The surface this binder covers is a greasy groove with an acidic rim. Helical residues L30, L33, F41 and L48 supply the grease, the loop residues D35, S37 and E38 line one edge, and Q26, Q44, E51 and S87 add polar spots. It belongs to a histidine-containing phosphotransfer protein from flowering plants, a family that relays phosphate groups in signaling. The binder is a nanobody, a single antibody domain whose three loops, CDR1 to CDR3, usually do most of the gripping. Every structure and every binding effect described here was computed; none was measured at the bench. Numbering simply counts along each chain, not by an antibody scheme.

Target: MESDRLQKLYIDFASVVFREGFLDNQYTQLQQLQDESEPKFVLQVGTLFLEDSGKLINGLRSILDQQDVDFEKLDACVRKLMGSSASIGARRVKNVCMAFHNSCKKGSKEGCLKCLQQVAQEYLLVKRKLETLFKLETQILAAGGSVPLLSQ

Starting nanobody: QVQLVESGGGLVQPGGSLRLSCAASGIIFSRVIVGWYRQAPGKQRELVARSYTEDRKNYADSVKGRFTISRDNDKSTVYLQMNSLKPEDTAVYYCNIVAIVNEDGPFFRSWGQGTQVTVSS

A model of the two together, with the target as the first chain:
């Protein structure tokens, strides 16, 4: 009963998250790897993504604050964030990283600063969505339920 | 296409040590989640250790403080250092990899064939 209610809240919230493009089908593929022996696998991977992405964004900010911008170092950091975002299904963050990569290749400091602002905004948005998903997943497990496989 | 080969198993006395290795091929060993499972006769396969990152590891309660999971990315190899072995640790040990690849790679889970560990007095 309580797990059924929580599962419905989870599905309803996730449907909005997918519809608005914060997450894509890679998140569902990640869920398919989770089983009874590791019921918090997705939560662990998602938490790693949020922690590493926060550090990467701070690193981008630090590189862009320097008098002479090292665009190769900047691009390496952008590509790490792009890969992590793709792996978790954070589509909007990944898309900004693609534009960021292009600005790095052109050596455009102004373009990179714009992309930095955008990626920071998208990161905070998807972070809020993931934290809500993880809170619901934890509550479902505590109520003796299983986390539903999401579909788009 | 991904192949995992475990080695390092064998017969050891209680209190002894073994180091298991798992060599991976067919994958770039840079963004993988690695783990060890075991299956004793007549029992279900259980997680022994999982490494999400160098700093984020999880161990079964029965092996905490005795077993250590590690990896060498240059050699595409996962290790399980097993100390203070007990008869209860007797099982076939399986390497497990979950790949989280850059940008466009699909997730996949791969298993090895297993290596026997026997702890007997």
């Amino acid at each position: 009963m309580e797990s059924d209610r929580l599962q419905k809240l989870y599905i309803d919230f996730a449907s909005v998250v997918f519809r608005e493009g914060f997450l894509d089908n890679q998140y569902t593929q990640l869920q398919q790897l989770q089983d009874e022996s590791e019921p918090k696998f997705v939560l662990q991977v998602g938490t790693l993504f949020l922690e590493d992405s926060g550090k990467l964004i701070n690193g981008l900010r630090s590189i862009l604050d320097q008098q002479d911008v090292d665009f190769e170092k900047l691009d390496a950091c952008v590509r790490k964030l792009m890969g992590s975002s793709a792996s978790i299904g954070a589509r909007r963050v990944k898309n900004v990283c693609m534009a960021f990569h292009n600005s790095c290749k052109k050596g455009s400091k102004e373009g990179c600063l714009k992309c930095l602002q955008q990626v920071a905004q998208e990161y905070l948005l998807v972070k809020r969505k993931l934290e809500t998903l993880f809170k619901l997943e934890t509550q479902i497990l505590a109520a003796g339920g299983s986390v539903p496989l999401l579909s788009q | 296409q991904v192949q995992l080969v475990e080695s390092g198993g064998g017969l050891v006395q209680p209190g002894g040590s073994l180091r298991l290795s798992c060599a991976a091929s067919g994958i770039i060993f840079s963004r993988v989640i690695v783990g060890w499972y075991r299956q004793a006769p007549g029992k279900q396969r259980e997680l022994v250790a999982r490494s999400y990152t160098e700093d984020r590891k999880n161990y079964a309660d029965s092996v905490k403080g005795r077993f250590t999971i590690s990896r060498d990315n240059d050699k595409s190899t996962v290790y399980l250092q097993m100390n203070s072995l007990k008869p209860e640790d007797t099982a076939v040990y399986y390497c497990n990899i979950v790949a989280i690849v850059n940008e466009d790679g699909p997730f996949f889970r791969s298993w090895g064939q297993g290596t026997q560990v026997t702890v007997s007095s």

In the starting model, the binder's R50 and Y52 (CDR2) met the target's E38, Y52 also covered F41, and F107 (CDR3) sat against L30 and L33. This was the first working design. Each mutant below was compared with the working design of its moment and replaced it only if predicted to be better.

### Mutant 1: positions 52, 56 and 100

The swaps were Y to D at position 52, R to K at position 56 and I to N at position 100. Y52 hydrogen-bonded to the target's E38 and covered F41 and Q44; R56 bonded to Q44 and paired with E51; I100 only grazed S87. The mutant was much less likely to bind, by the model, and the working design stayed. No trustworthy placement emerged, so the new contacts are unknown. Aspartate has no ring to cover F41, which may have contributed.

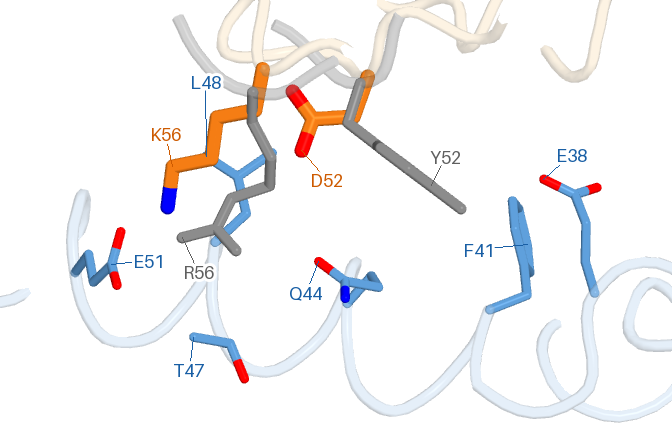
Y to D at position 52 and R to K at position 56, old side chains gray and new ones orange, laid onto the earlier pose beside the target's E38, F41, Q44 and E51 in blue. Only one of the repeated predictions is pictured each time, with dashes for its possible hydrogen bonds; the discussion ignores those that don't recur across predictions.

### Mutant 2: positions 50 and 53

Here R became K at position 50 and T became V at position 53, both in CDR2. R50 formed a salt bridge with the target's E38, while T53 rested on L48. The pair was predicted to be strongly deleterious and was dropped. The model could not place this mutant reliably. Lysine keeps the positive charge but can make fewer hydrogen bonds than arginine, a possible reason.

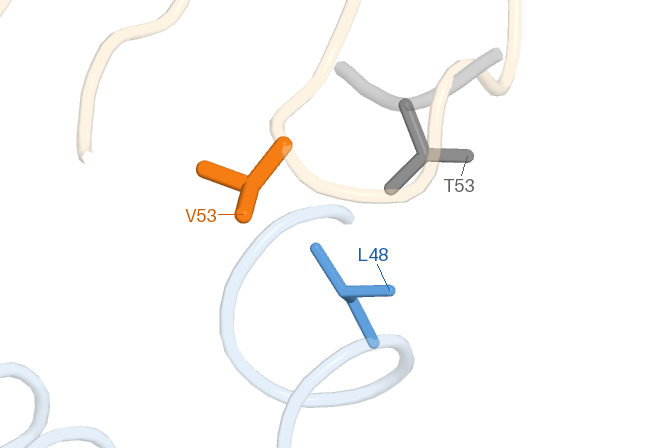
T to V at position 53, laid onto the earlier pose beside the target's L48.

### Mutant 3: positions 98, 100 and 103

Three CDR3 swaps came together: V to Q at position 98, I to Q at position 100 and E to V at position 103. V98 lay against the target's F41, I100 brushed S87, and E103 had loose contact with R79, G83, A86 and K94. This mutant was predicted to bind far more weakly, so the working design was kept. Its pose was too uncertain to read. Polar glutamine probably suits the greasy surface of F41 poorly.

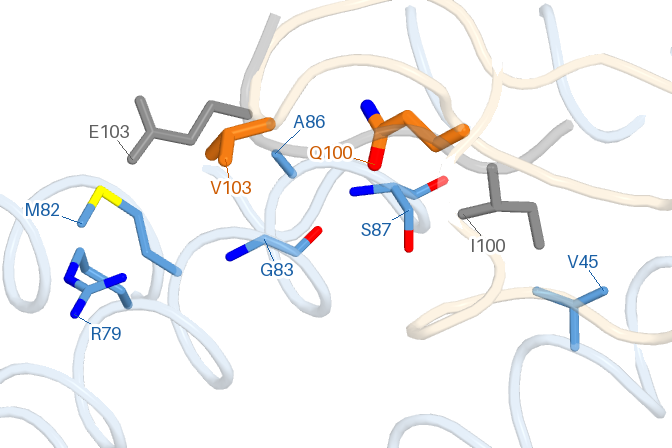
E to V at position 103 and I to Q at position 100, near the target's V45, M82, G83, A86 and S87.

### Mutant 4: positions 50, 107 and 109

Tyrosine replaced R50, F107 and R109. R50 paired with the target's E38; F107 covered L30, L33 and S87; R109 lay on L33, bonded to its backbone and paired with D35. By the model, binding became much less likely, and nothing was carried forward. No dependable pose came back. Swapping R50 for a neutral side chain gave up the charge that faced E38, a plausible part of the loss.

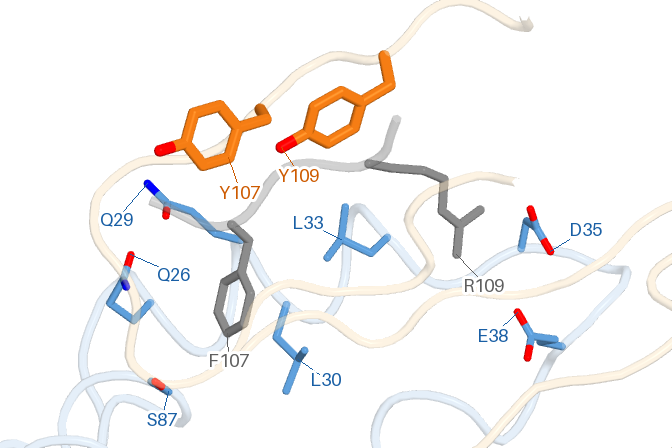
F to Y at position 107 and R to Y at position 109, laid onto the earlier pose beside the target's L30, L33, D35 and S87.

### Mutant 5: positions 53 and 100

Both swaps brought in leucine, replacing T53 and I100. T53 rested on the target's L48, and I100 made slight contact with S87. The mutant was less likely to bind, by the model, though the drop was not among the largest; the working design stood. Its placement was unclear. Leucine is bulkier than threonine, so crowding at position 53 is possible, but the two swaps cannot be separated.

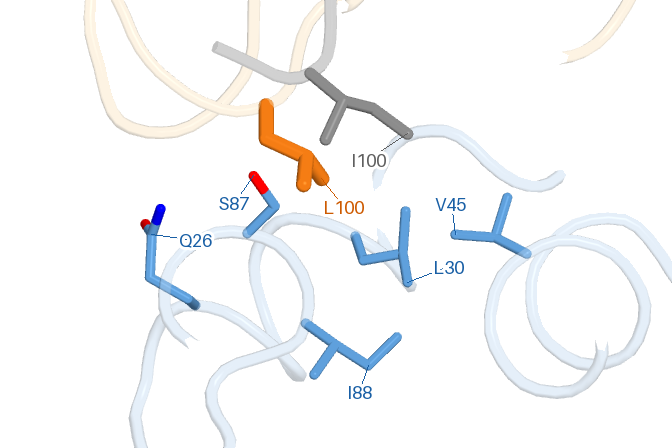
I to L at position 100, laid onto the earlier pose beside the target's Q26, L30, V45, S87 and I88.

### Mutant 6: positions 52 and 104

The swaps were Y to R at position 52 and D to E at position 104. Y52 bonded to the target's E38 and covered F41 and Q44; D104 formed a salt bridge with K94. Predicted binding fell sharply, and the mutant was set aside. The model offered no pose worth interpreting. Arginine could still attract E38, but it lacks the aromatic ring that had covered F41.

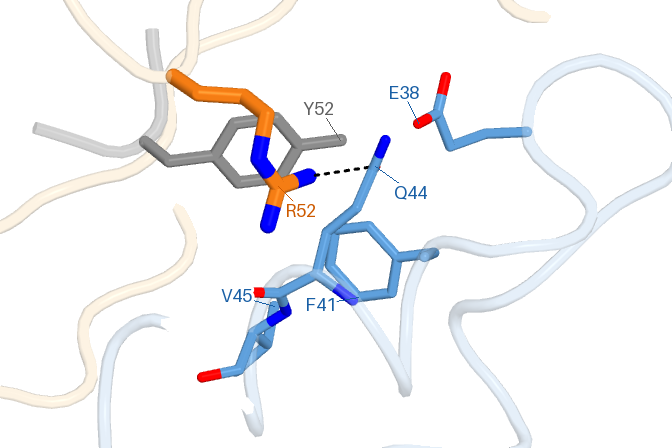
Y to R at position 52, near the target's E38, F41, Q44 and V45.

### Mutant 7: positions 52 and 101

Y became M at position 52, and V became E at position 101. Y52 had the same contacts with the target's E38, F41 and Q44, while V101 used its backbone to bond to S87. The combination was predicted to be deleterious, and the working design did not change. Again, the new contacts could not be resolved. Methionine is greasy, but it has neither a ring nor a hydroxyl to offer E38.

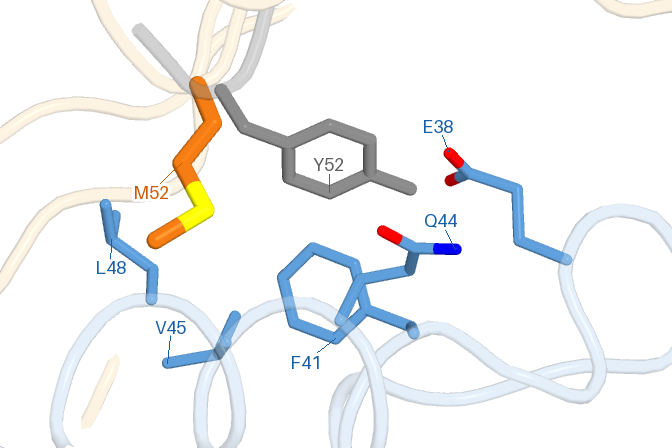
Y to M at position 52, laid onto the earlier pose beside the target's E38, F41, Q44, V45 and L48.

### Mutant 8: positions 101 and 107

This time V became G at position 101 and F became L at position 107. V101 made its backbone hydrogen bond to the target's S87, and F107 covered L30, L33 and S87. The mutant was predicted to bind more tightly and became the working design. G101 kept the backbone bond, and L107 kept L30 and L33 but not S87. Contacts from Y37 to S37, T53 to L48 and R109 to D35 disappeared, so the contacts do not explain the gain.

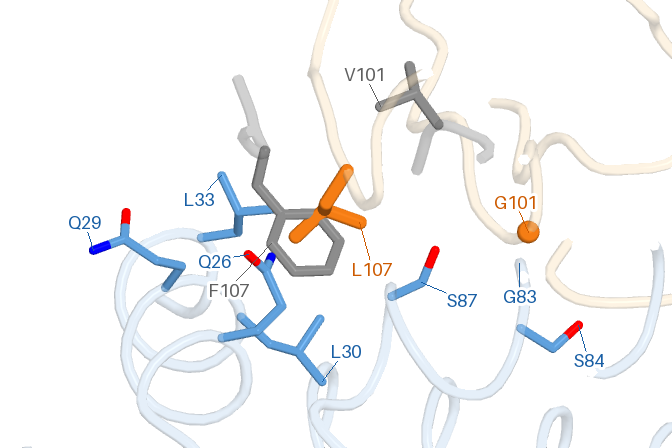
F to L at position 107 and V to G at position 101, near the target's L30, L33, G83, S84 and S87.

### Mutant 9: positions 50 and 102

Onto that design went R to Y at position 50 and N to L at position 102. R50 paired with the target's E38 and lay against it; N102 just reached G83. The model judged this mutant less likely to bind, and the working design held. Y50 turned up on F41, L102 gained a backbone bond to S87, and L107 reached Q29, while R31 lost its bond to S84. Losing the charge pair with E38 may have outweighed the gains.

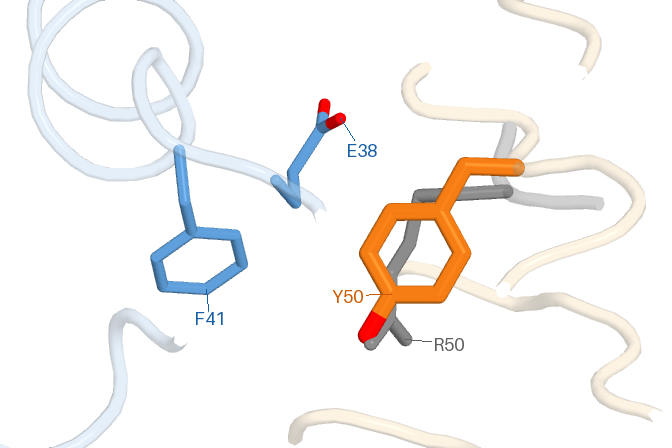
R to Y at position 50, near the target's E38 and F41.

### Mutant 10: positions 50 and 103

R to K at position 50 was joined by E to F at position 103. R50 had its salt bridge with the target's E38, and E103 touched R79 lightly. Binding was predicted to be far weaker, and neither swap was kept. The pose could not be trusted. As with any lysine here, the charge survived but arginine's wider hydrogen-bonding capacity did not; the bulky phenylalanine is an equally open suspect.

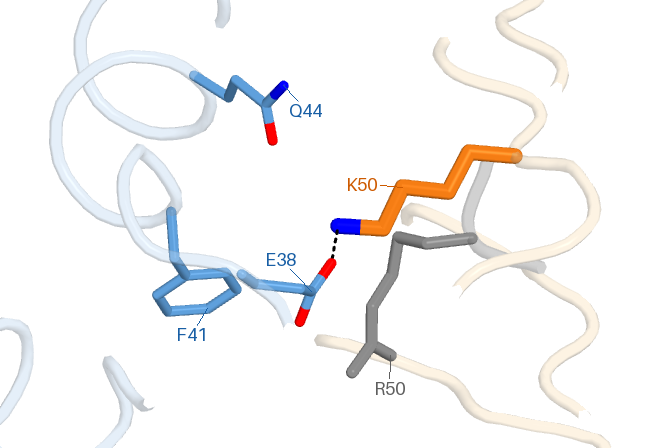
R to K at position 50, near the target's E38, F41 and Q44.

### Mutant 11: positions 31, 98 and 103

The swaps were R to N at position 31, V to I at position 98 and E to V at position 103. R31 paired with the target's D52 and bonded to S84, V98 lay on F41, and E103 skimmed R79. Together they were predicted to be neutral, so the working design was retained. N31 held nothing steadily, I98 stayed on F41, V103 loosely met several residues around G83, and T53 regained L48. Gains and losses may have cancelled out.

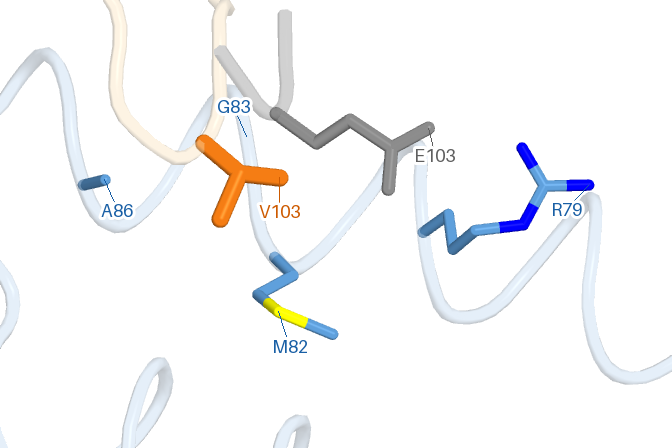
E to V at position 103, near the target's R79, M82, G83 and A86.

### Mutant 12: positions 58, 100 and 102

N became V at position 58, I became L at position 100, and N became G at position 102. N58 grazed the target's S37 and E38, I100 rested on L48, and N102 brushed G83. The mutant was more likely to bind, by the model, and all three swaps were carried forward. L100 now covered V45 and made a backbone bond to Q26; V58 and G102 had only light contacts. Y37 gained D35, L47 gained a backbone bond to S37, and R31 lost S84. Leucine's greasy side chain suits V45, though the credit is shared.

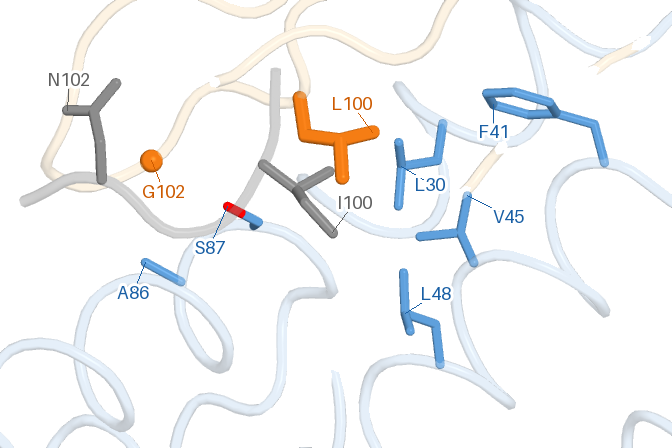
I to L at position 100 and N to G at position 102, near the target's L30, V45, L48, A86 and S87.

### Mutant 13: positions 52, 103 and 107

Y to G at position 52 came with isoleucine in place of E103 and L107. Y52 bonded to the target's E38 and covered F41, Q44 and V45; E103 lay on G83; L107 covered Q29, L30 and L33. This was predicted to be severely deleterious, leaving the working design in place. No reliable pose was found. Glycine has no side chain with which to replace any of tyrosine's contacts, the likeliest problem.

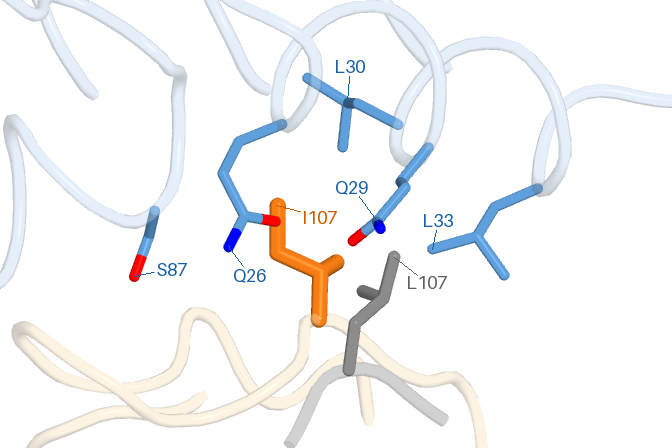
L to I at position 107, near the target's Q26, Q29, L30, L33 and S87.

### Mutant 14: positions 33, 50 and 107

I33 and R50 became L, and L107 became I. I33 barely met the target's V45, R50 paired with E38, and L107 covered Q29, L30 and L33. The model expected much weaker binding, and the swaps were discarded. The binder shifted on the surface: L33 reached F41, L50 only grazed L48, and I107 gained Q26 but lost L30. Leucine carries no charge to answer E38, which could explain part of the drop.

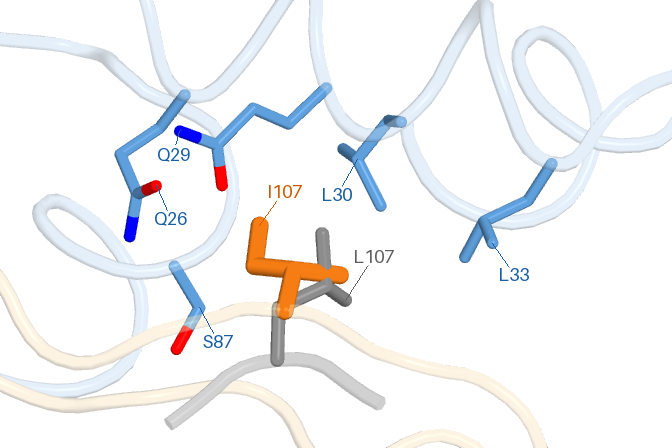
L to I at position 107, near the target's Q26, Q29, L30, L33 and S87.

### Mutant 15: positions 29 and 103

F became I at position 29 and E became V at position 103. F29 had no steady contact with the target, and E103 lay against G83. The pair was predicted to be beneficial and entered the working design. I29 still touched nothing steadily, V103 settled on M82, and I33 now covered F41, while Y37 no longer lay on D35. Uncharged valine probably suits greasy M82 better than glutamate did, but I29 may also have helped.

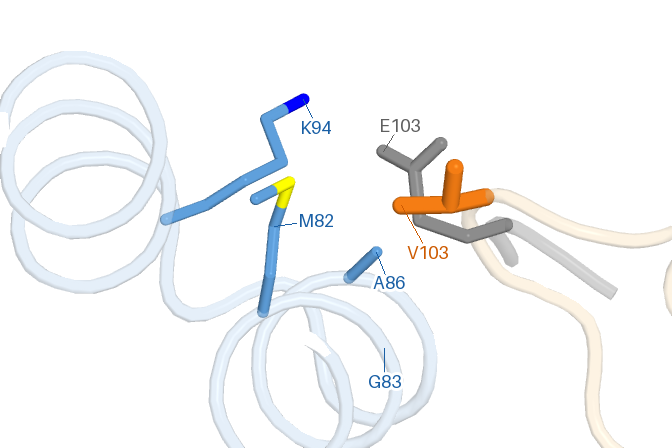
E to V at position 103, near the target's M82, G83, A86 and K94.

### Mutant 16: positions 98, 104 and 105

The swaps were V to I at position 98, D to Y at position 104 and G to T at position 105. V98 covered the target's L33 and F41; D104 and G105 held nothing steadily. Tighter binding was predicted, and the trio joined the working design. I98 kept both contacts, and Y104 and T105 still made none. Meanwhile Y37 lost its bond to D35, L107 left Q29, and R109 lost its bond to L33's backbone. The contacts leave this gain unexplained.

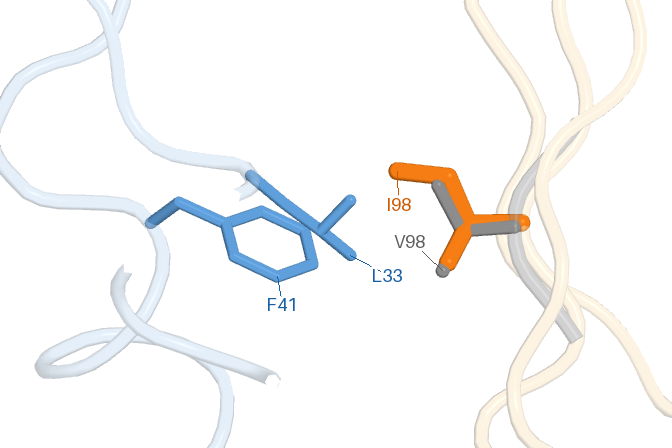
V to I at position 98, near the target's L33 and F41.

### Mutant 17: positions 50, 107 and 109

R became G at position 50, while L107 and R109 both became Y. R50 paired with the target's E38, L107 covered L30 and L33, and R109 lay on L33. By the model, this mutant was far less likely to bind, so the working design remained. It had no readable pose. Glycine cannot pair with E38, but the two tyrosines may share the blame.

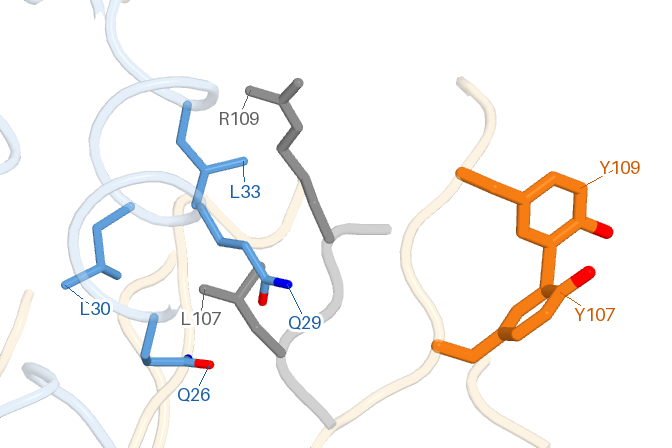
L to Y at position 107 and R to Y at position 109, laid onto the earlier pose beside the target's Q26, Q29, L30 and L33.

### Mutant 18: positions 33, 52 and 98

I became L at position 33, Y became K at position 52, and I became V at position 98. I33 lay on the target's F41, Y52 bonded to E38 and covered F41, Q44 and V45, and I98 covered L33 and F41. The set was predicted to be strongly deleterious and was not adopted. K52 turned to L48 and D52, L33 kept F41, and V98 only skimmed its old partners. Lysine has no ring to spread over F41, a likely weakness.

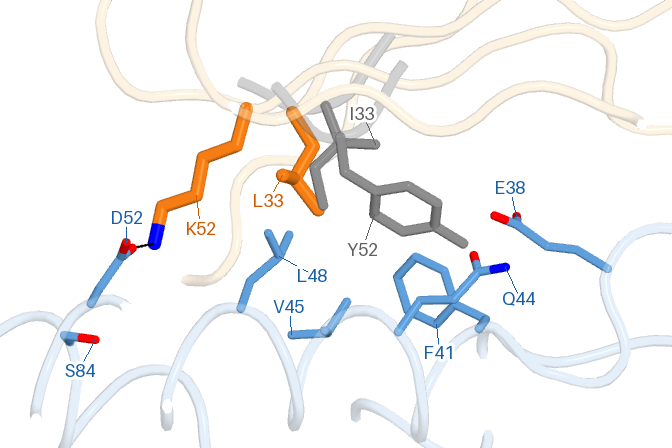
Y to K at position 52 and I to L at position 33, near the target's E38, F41, Q44, V45, L48 and D52.

### The final design

The best design overall was the one formed at mutant 16. It was predicted to be much more likely to bind than the start, and its modelled interface was well defined.

Final nanobody: QVQLVESGGGLVQPGGSLRLSCAASGIIISRVIVGWYRQAPGKQRELVARSYTEDRKVYADSVKGRFTISRDNDKSTVYLQMNSLKPEDTAVYYCNIIALGGVYTPLFRSWGQGTQVTVSS

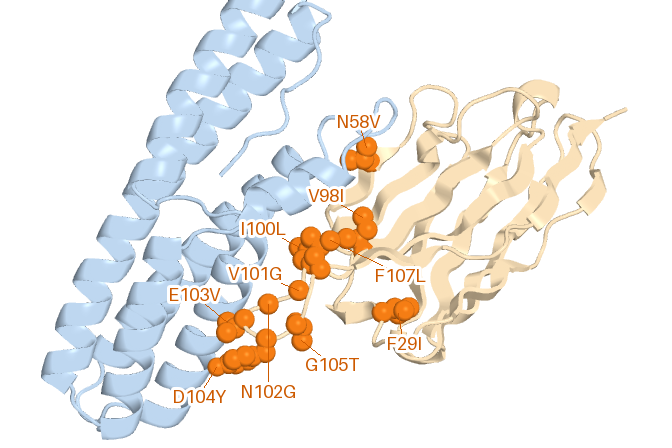
The whole final complex, target in pale blue and binder in pale orange, with the side chains that differ from the start as orange spheres.

### What this target wants from a binder

The predictions favor a binder that answers E38 and covers the grease beside it. At position 50 they favored arginine: lysine, tyrosine, leucine and glycine all appeared in mutants predicted to be worse. At position 52 they favored tyrosine, which combines a ring for F41 with a hydrogen bond to E38; aspartate, arginine, methionine, glycine and lysine all came with losses. Each of these swaps had company, so the evidence is consistent rather than isolated.

In CDR3, the predictions favored greasy side chains of moderate size: isoleucine at position 98 over L33 and F41, leucine at 100 on V45, valine at 103 on M82, and leucine at 107 on L30 and L33. Context mattered. Leucine at 100 also appeared in a losing pair, and valine at 103 in a losing and a neutral set. Glycine at 101 sufficed for the backbone bond to S87.

R56, which met Q44 and E51, and T53, on L48, were best left alone on thin evidence. The gains that included new residues at 29, 58, 104 and 105 have no clear contact-based explanation. The predictions advise against removing the arginine at 50 or the tyrosine at 52, and, more tentatively, against polar side chains at 98 and 100.